Mutations in a nanobody directed at a DUF86 domain-containing protein

The target was a DUF86 domain-containing protein.

Target sequence: MKKDSIYVGHIVDAADLIRKYIQGISQEQFEGNTLVRDGVVRQIEIIGEATRAISDEFKDKHQDIPWHKIVGMRNRLIHEYIDVDEAEVYRTAKNDIPKLKEDLLRMVR

Starting nanobody sequence: EVQLVESGGGVVQPGGSLRLSCAASGFSLSRYGNYWYRQAAGIERELIASITMLEMTSYVDSVKGRFTISRDNSENTMYLQMNSLRAEDTGLYYCAAGDLYDDDLDESRLYWGQGTLVTVSS

Backbone model:
Amino acid sequence: MKKDSIYVGHIVDAADLIRKYIQGISQEQFEGNTLVRDGVVRQIEIIGEATRAISDEFKDKHQDIPWHKIVGMRNRLIHEYIDVDEAEVYRTAKNDIPKLKEDLLRMVR
Amino acid sequence: EVQLVESGGGVVQPGGSLRLSCAASGFSLSRYGNYWYRQAAGIERELIASITMLEMTSYVDSVKGRFTISRDNSENTMYLQMNSLRAEDTGLYYCAAGDLYDDDLDESRLYWGQGTLVTVSS
């Protein structure tokens, strides 16, 4: 439980960095900016790894969160031999990540 | 051609259940947010449930705990399971898909279904 709150904190911090990286940036600007894209992708990987480290007990208590999908998010967005789908990364960063942060904050308050 | 087709509406008694379906063609539901809206007579259409690409869900307070949005990616179909229905749930139910962001709620970017009528009466 204490370790779980540390990992939740890591997810929240990564979500905040993603928001800062893309603040005021359109999808077109994002797709043309390798530095911003790589930064967002890195934070998405951190979210996945921190989610993976959260205990099964914590996840069982909060099954309304799609933990499996969040852990697998990197694989969904990046293929072994195919380029990253930049539009999908942008939509994930703009739509899913803020919702995840909000849900996690409600759970640990 | 992009299309969303709702089904499953009908007449039900208070306390009853209905399951609405929304089949998509011409695009993949899993690449966008998916939404259910409700329009009661004389009222603006309201967003009542949403599901993200990662399947995180949100509900307005009036349906929370009674309605469940879900998506079946293999069938390219979204659903709204409606339980414990009340008279105030009566209205036209629309499915929608597209990009609604926290900081930009422009519904003109959504693809819309035609609506299916739900009537809750004793």

All structures and outcomes described here came from computational predictions of the interface, not from measurement.

(1) The first mutant carried L54N in the binder's CDR2. Leu54 had rested against target Met73 and Asp96, with a backbone hydrogen bond to the latter. Our model suggested that L54N severely hindered recognition of the target. The mutant could not be placed reliably, perhaps because a polar amide was a poor partner for the methionine.

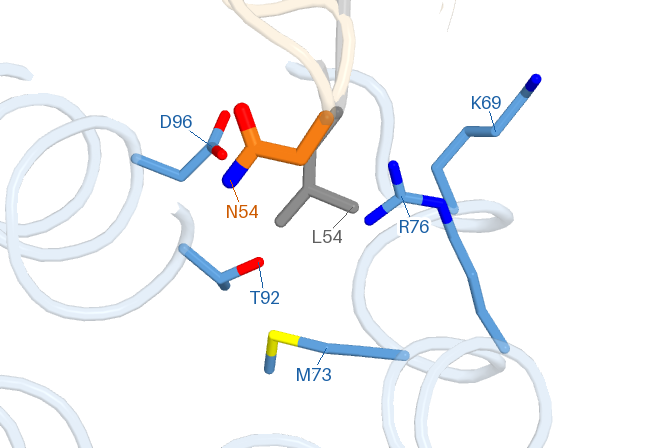
L54N laid onto the earlier pose near target Met73 and Asp96, with the old side chain gray, the new one orange and target residues blue. Each close-up shows one of several predicted models, with close polar atoms joined by dashes; some don't hold up in repeat predictions, and the text doesn't count them.

(2) G33H added a side chain in CDR1, where Gly33 had only grazed target Asn95. Under this mutation, interaction with the target was predicted to be strongly disfavoured. No dependable binding geometry emerged, and there may have been too little room for a ring.

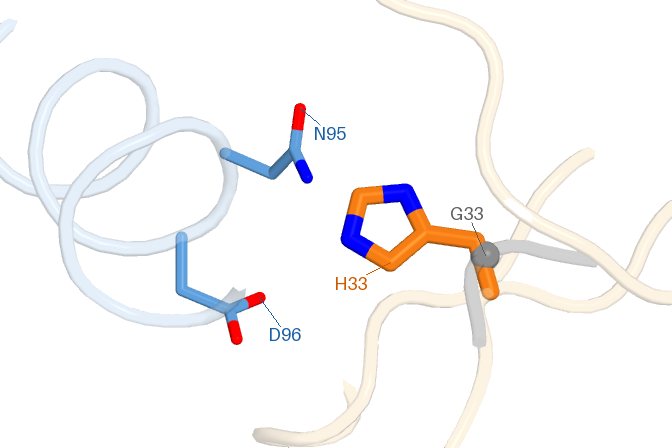
G33H beside target Asn95 and Asp96.

(3) R31H replaced a CDR1 arginine that formed salt bridges with target Asp85 and Glu88. It also made a backbone hydrogen bond to target Arg91, whose positive charge lay near its own. With this modification, predicted affinity held about steady, and the starting design remained the incumbent. His31 kept the backbone bond, lay against Glu88 and hydrogen-bonded to it. These contacts, with less charge repulsion, plausibly offset the lost salt bridges.

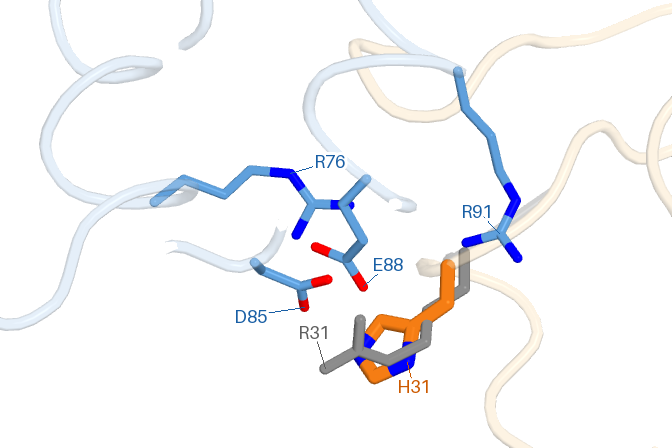
R31H with target Asp85, Glu88 and Arg91.

(4) L54Q put glutamine in place of the leucine touching target Met73 and Asp96. Modelled engagement of the target waned sharply. The complex was left uncertain, suggesting that an amide with longer reach than asparagine still could not replace a hydrocarbon surface.

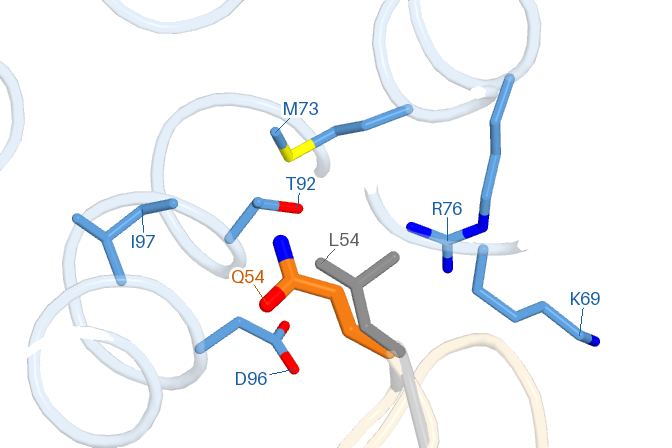
L54Q overlaid on the earlier pose, among target Met73, Asp96 and Ile97.

(5) E55D shortened the CDR2 glutamate that lay along target Lys69 and formed a salt bridge with it. Our model suggested that this greatly impaired recognition. No trustworthy arrangement was found. Because the charge was conserved, the missing methylene probably mattered for reaching the lysine or lying against it.

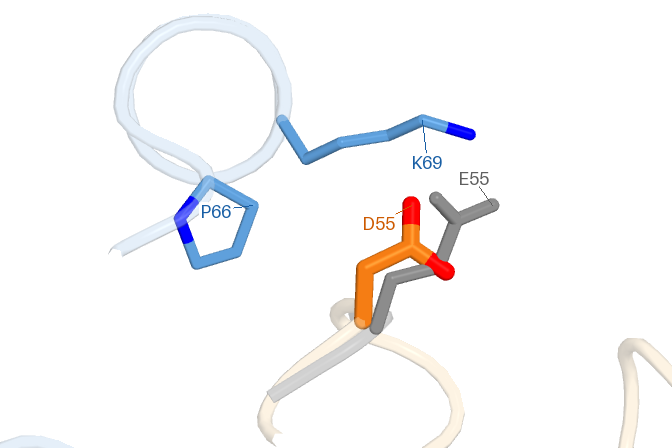
E55D set on the earlier pose, near target Pro66 and Lys69.

(6) L54D introduced a carboxylate where the binder's leucine met target Met73 and Asp96. Interaction was predicted to be heavily disfavoured. The mutant's position on the target was unresolved, but lost nonpolar contact and a negative charge beside Asp96 were both likely costs.

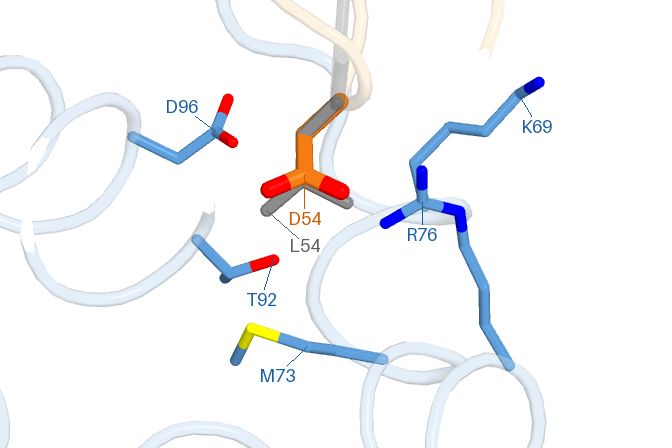
L54D superposed on the earlier pose, with target Met73, Arg76 and Asp96.

(7) E55W exchanged the binder's salt-bridge partner for target Lys69 for a large aromatic residue. Through this change, computed affinity fell. No reliable complex was obtained. An indole can lie against a lysine, but presumably could not make up for the ion pair.

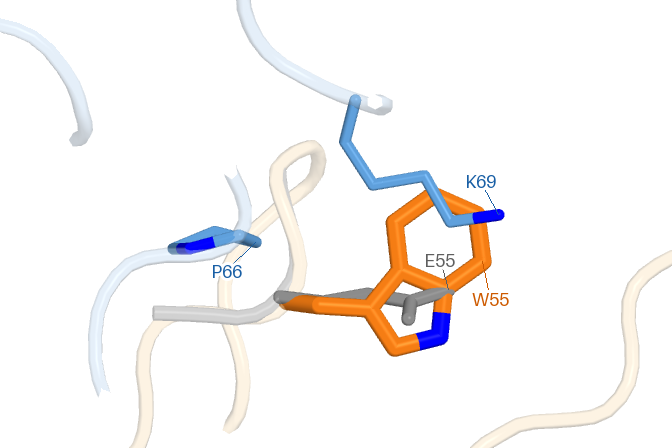
E55W beside target Pro66 and Lys69.

(8) L105Y altered a CDR3 leucine that had no consistent contact with the target. Predicted engagement intensified, and this mutant became the incumbent. Tyr105 made no lasting contact either, so the contacts did not explain the gain.

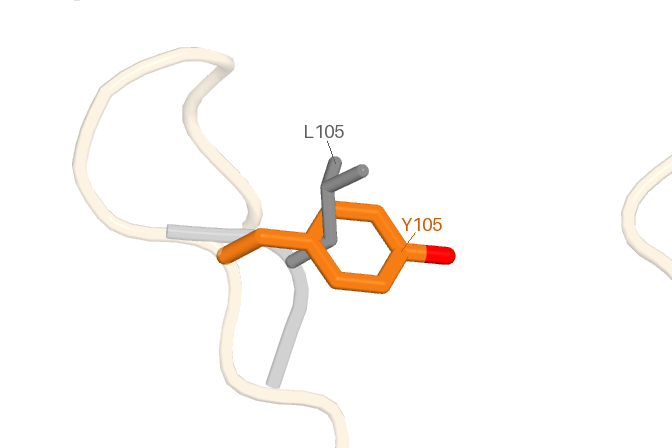
L105Y, with no target residue close enough to draw.

(9) L54T was made in the new incumbent, where Leu54 touched target Lys69, Met73 and Asp96 and retained its backbone bond to Asp96. Our model suggested that recognition was badly hindered. The binding mode became uncertain, and threonine was probably too short and polar to fill the leucine's place.

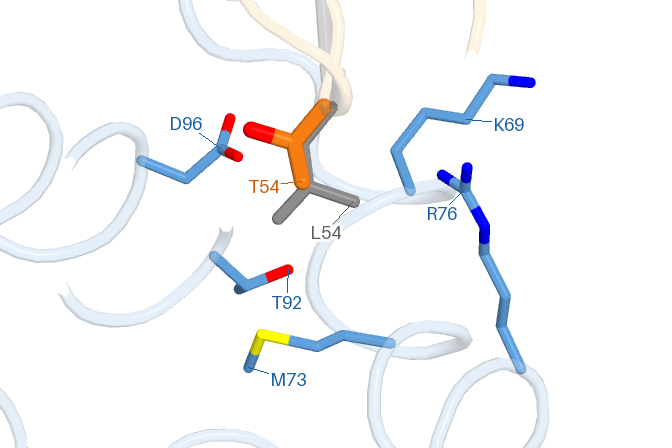
L54T laid onto the earlier pose, near target Lys69, Met73 and Asp96.

(10) S108P replaced a CDR3 serine that lacked any persistent target contact. Under this mutation, interaction was predicted to be disfavoured. Pro108 also stayed out of regular contact, but binder Glu55, Met56 and Tyr105 gained contacts with target Lys69, Asp96 and Gly24, respectively, and binder Arg31 no longer held its charge near target Arg91. These shifts did not account for the loss, although proline may have constrained the loop unfavourably.

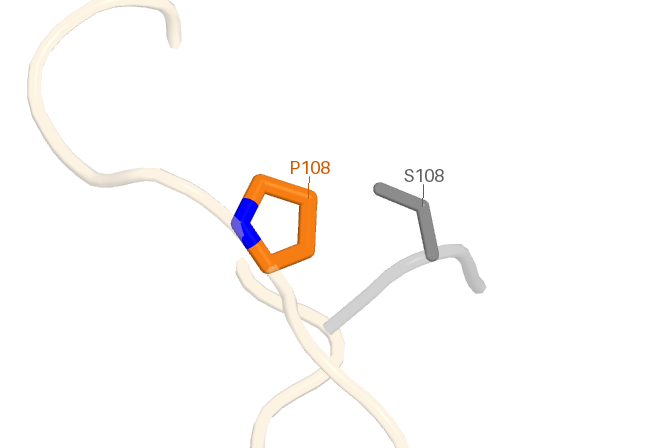
S108P with the old binder laid onto the new pose and no target residue near enough to show.

(11) L54Q was tried again, now alongside Tyr105, removing the leucine that contacted target Lys69, Met73 and Asp96. Predicted affinity fell steeply. Once more no secure placement emerged, suggesting that the CDR3 change had not eased the dependence on this nonpolar side chain.

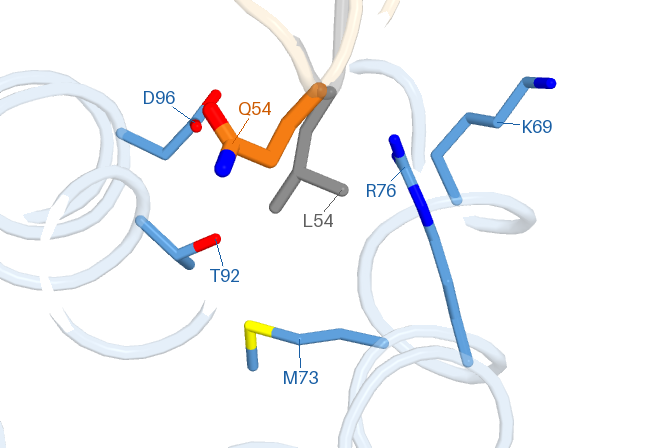
L54Q overlaid on the earlier pose, with target Lys69, Met73 and Asp96.

(12) M56L changed the CDR2 methionine nestled against target Pro66, Lys99 and Leu100. Modelled engagement strengthened, and M56L joined L105Y in the incumbent. Leu56 preserved those contacts and also touched target Asp96. A branched, less flexible side chain may have fitted more snugly against the nonpolar surfaces of the proline, leucine and lysine stem.

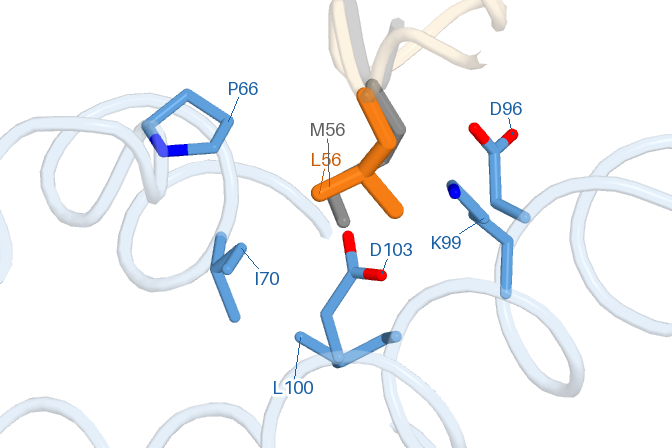
M56L among target Pro66, Asp96, Lys99 and Leu100.

(13) R31H was revisited in this background, where Arg31 still paired with target Asp85 and Glu88 and sat near target Arg91. Our model suggested that recognition was essentially unaffected, and the arginine was retained. His31 again touched and hydrogen-bonded to Glu88 and kept the backbone bond to Arg91, while binder Asp99 gained a salt bridge with Arg91. Gains and losses appeared to balance.

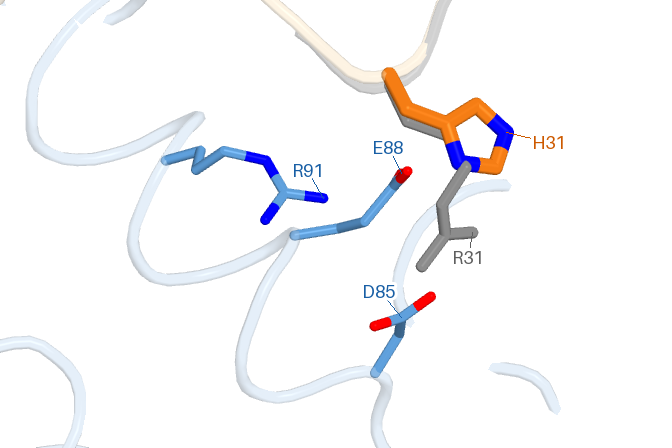
R31H facing target Asp85, Glu88 and Arg91.

(14) Y101T removed the CDR3 ring that lay across target Tyr90, Lys94 and Asn95. Interaction was predicted to be strongly disfavoured. Thr101 reached Lys94 and Asn95 but not Tyr90. Elsewhere, binder Asp99 gained a hydrogen bond to Asn95, and binder Leu56 lost touch with target Asp96. The broad aromatic surface probably supplied packing that a small hydroxyl-bearing residue could not.

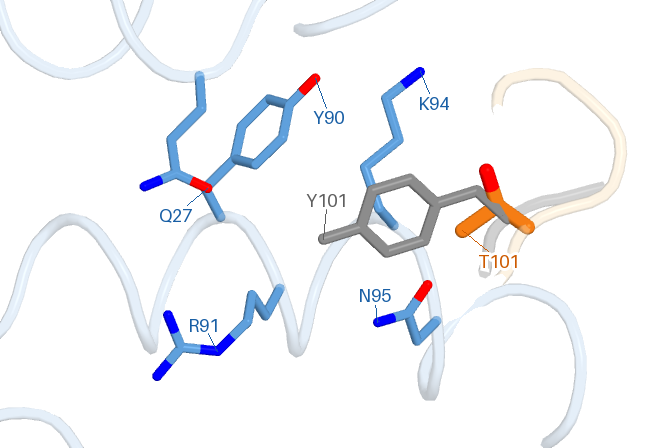
Y101T with target Tyr90, Lys94 and Asn95.

(15) L56F enlarged the binder residue contacting target Pro66, Asp96, Lys99 and Leu100. Computed affinity held roughly level, and leucine stayed. Phe56 kept the same partners while its neighbours adjusted. Binder Thr52 gained contact with target Asn95 and Lys99, binder Met53 traded target Thr92 for Glu88, and binder Thr57 lost its backbone bond to Lys99. The site seemed to accept extra nonpolar bulk without rewarding it.

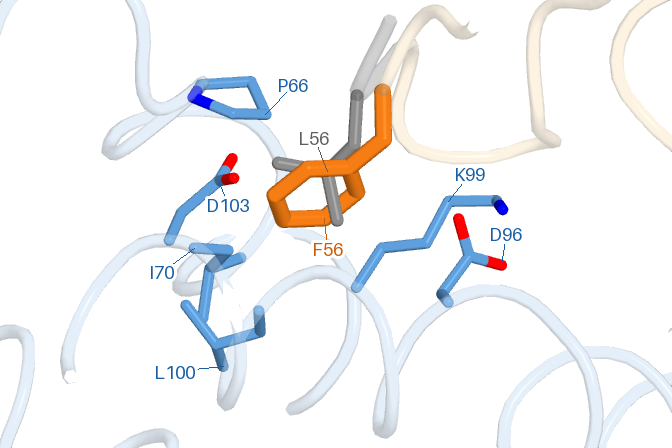
L56F among target Pro66, Asp96, Lys99 and Leu100.

(16) R31A cut the binder's arginine, salt-bridged to target Asp85 and Glu88, back to a methyl group. Predicted engagement dropped sharply. Only the backbone bond to target Arg91 survived. Taken with the histidine mutants, this implied that position 31 needed a side chain able to bond with the acidic patch, though not necessarily through a salt bridge.

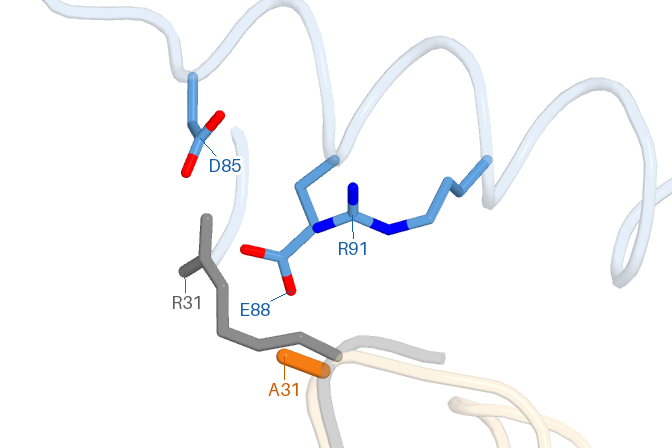
R31A near target Asp85, Glu88 and Arg91.

(17) M53H replaced a CDR2 methionine that leaned on target Arg91, Thr92 and Asp96 and bonded to Asp96 through its backbone. Our model suggested that recognition suffered greatly. His53 formed hydrogen bonds to target Glu88, Thr92 and Asp96, but the packing disappeared, as did the hydrogen bond from binder Ser58 to target Lys99. The new bonds probably repaid neither these losses nor the cost of stripping water from polar groups.

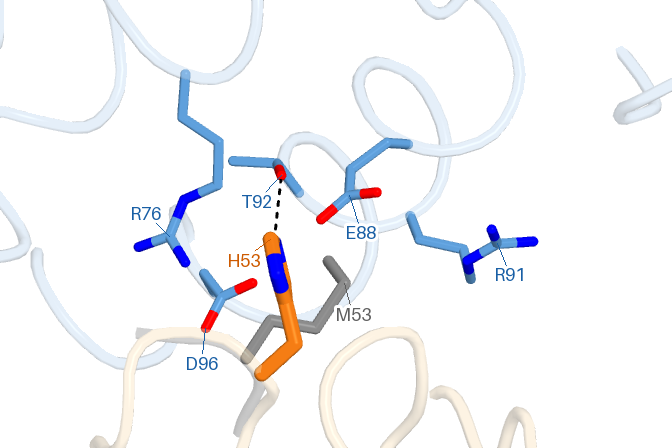
M53H with target Glu88, Arg91, Thr92 and Asp96.

(18) M53L substituted leucine for the same methionine, against target Arg91, Thr92 and Asp96. Interaction was predicted to be favoured, and the mutation was carried forward. Leu53 touched target Arg91 and Asn95 and made backbone hydrogen bonds to target Arg76 and Asp96. Binder Ser30 gained a backbone bond to Arg76, and binder Thr52 settled against Asn95 and Asp96. A compact nonpolar side chain may have let the surrounding backbone sit closer.

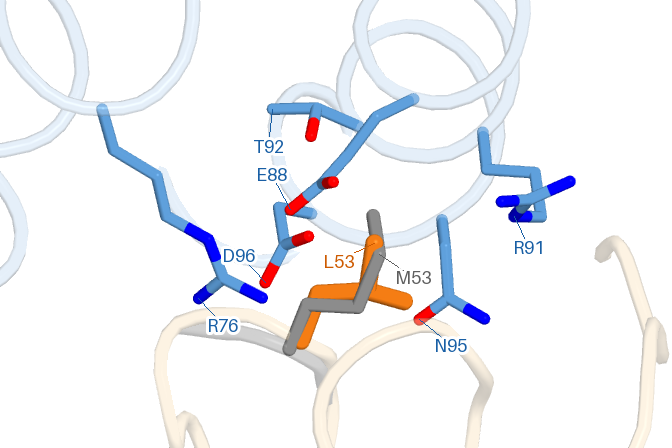
M53L with target Arg76, Arg91, Asn95 and Asp96.

(19) S58R lengthened a CDR2 residue that had hydrogen-bonded to target Lys99. Through this mutation predicted affinity rose, giving a new incumbent. Arg58 lay along Lys99, bonded to its backbone and formed salt bridges with target Glu102 and Asp103. Binder Asp99 gained a salt bridge with target Arg91, and binder Thr52 and Tyr101 gained contacts with target Lys99 and Tyr90, respectively. These gains apparently outweighed the new charge's proximity to target Arg106, along with the loss of binder Leu53's contact with target Asn95 and binder Thr57's backbone bond to Lys99.

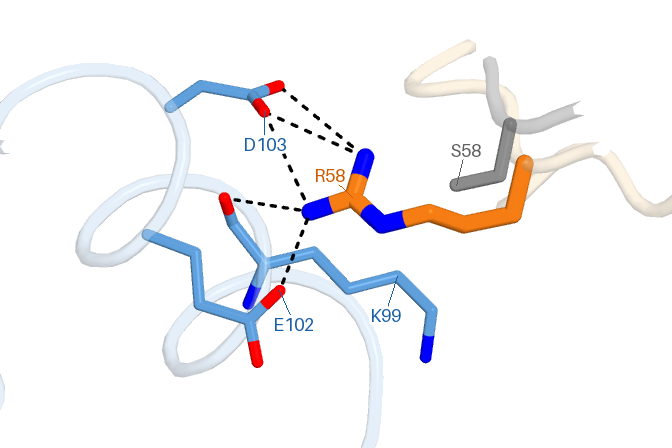
S58R beside target Lys99, Glu102 and Asp103.

The best design overall combined M53L, M56L, S58R and L105Y. It was predicted to be far better than the starting nanobody, with a confidently modelled interface.

Final sequence: EVQLVESGGGVVQPGGSLRLSCAASGFSLSRYGNYWYRQAAGIERELIASITLLELTRYVDSVKGRFTISRDNSENTMYLQMNSLRAEDTGLYYCAAGDLYDDDYDESRLYWGQGTLVTVSS

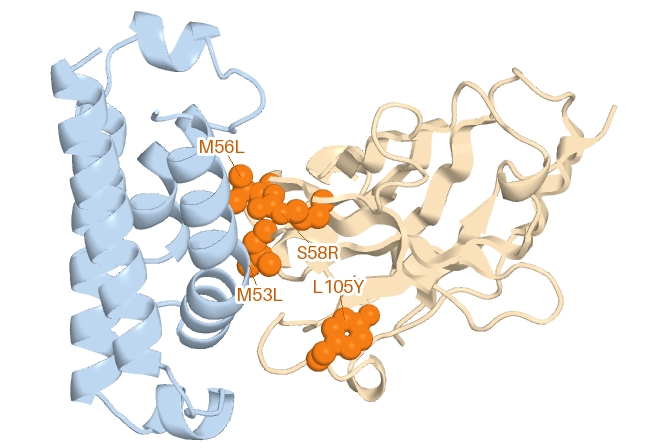
The final complex, with the target pale blue, the binder pale orange and the side chains from M53L, M56L, S58R and L105Y as orange spheres.

On this largely helical site, the predictions favoured a nonpolar CDR2 centre flanked by complementary charges. Leucine was preferred at binder position 53, against target Arg91, and at 54, against target Met73, with both backbones bonded to target Asp96. Leucine or phenylalanine served at 56, beside target Pro66 and Leu100. Around this centre, the favoured binder residues were glutamate at 55 for target Lys69, arginine at 58 for target Glu102 and Asp103, and arginine or histidine at 31 for target Glu88. In CDR3, tyrosine was favoured at 101, across target Tyr90, Lys94 and Asn95, and at 105 for reasons that remained unclear. The predictions argued against polar replacements at binder positions 53 and 54, aspartate or tryptophan at 55, small side chains at 31 and 101, histidine in place of Gly33, and proline at 108.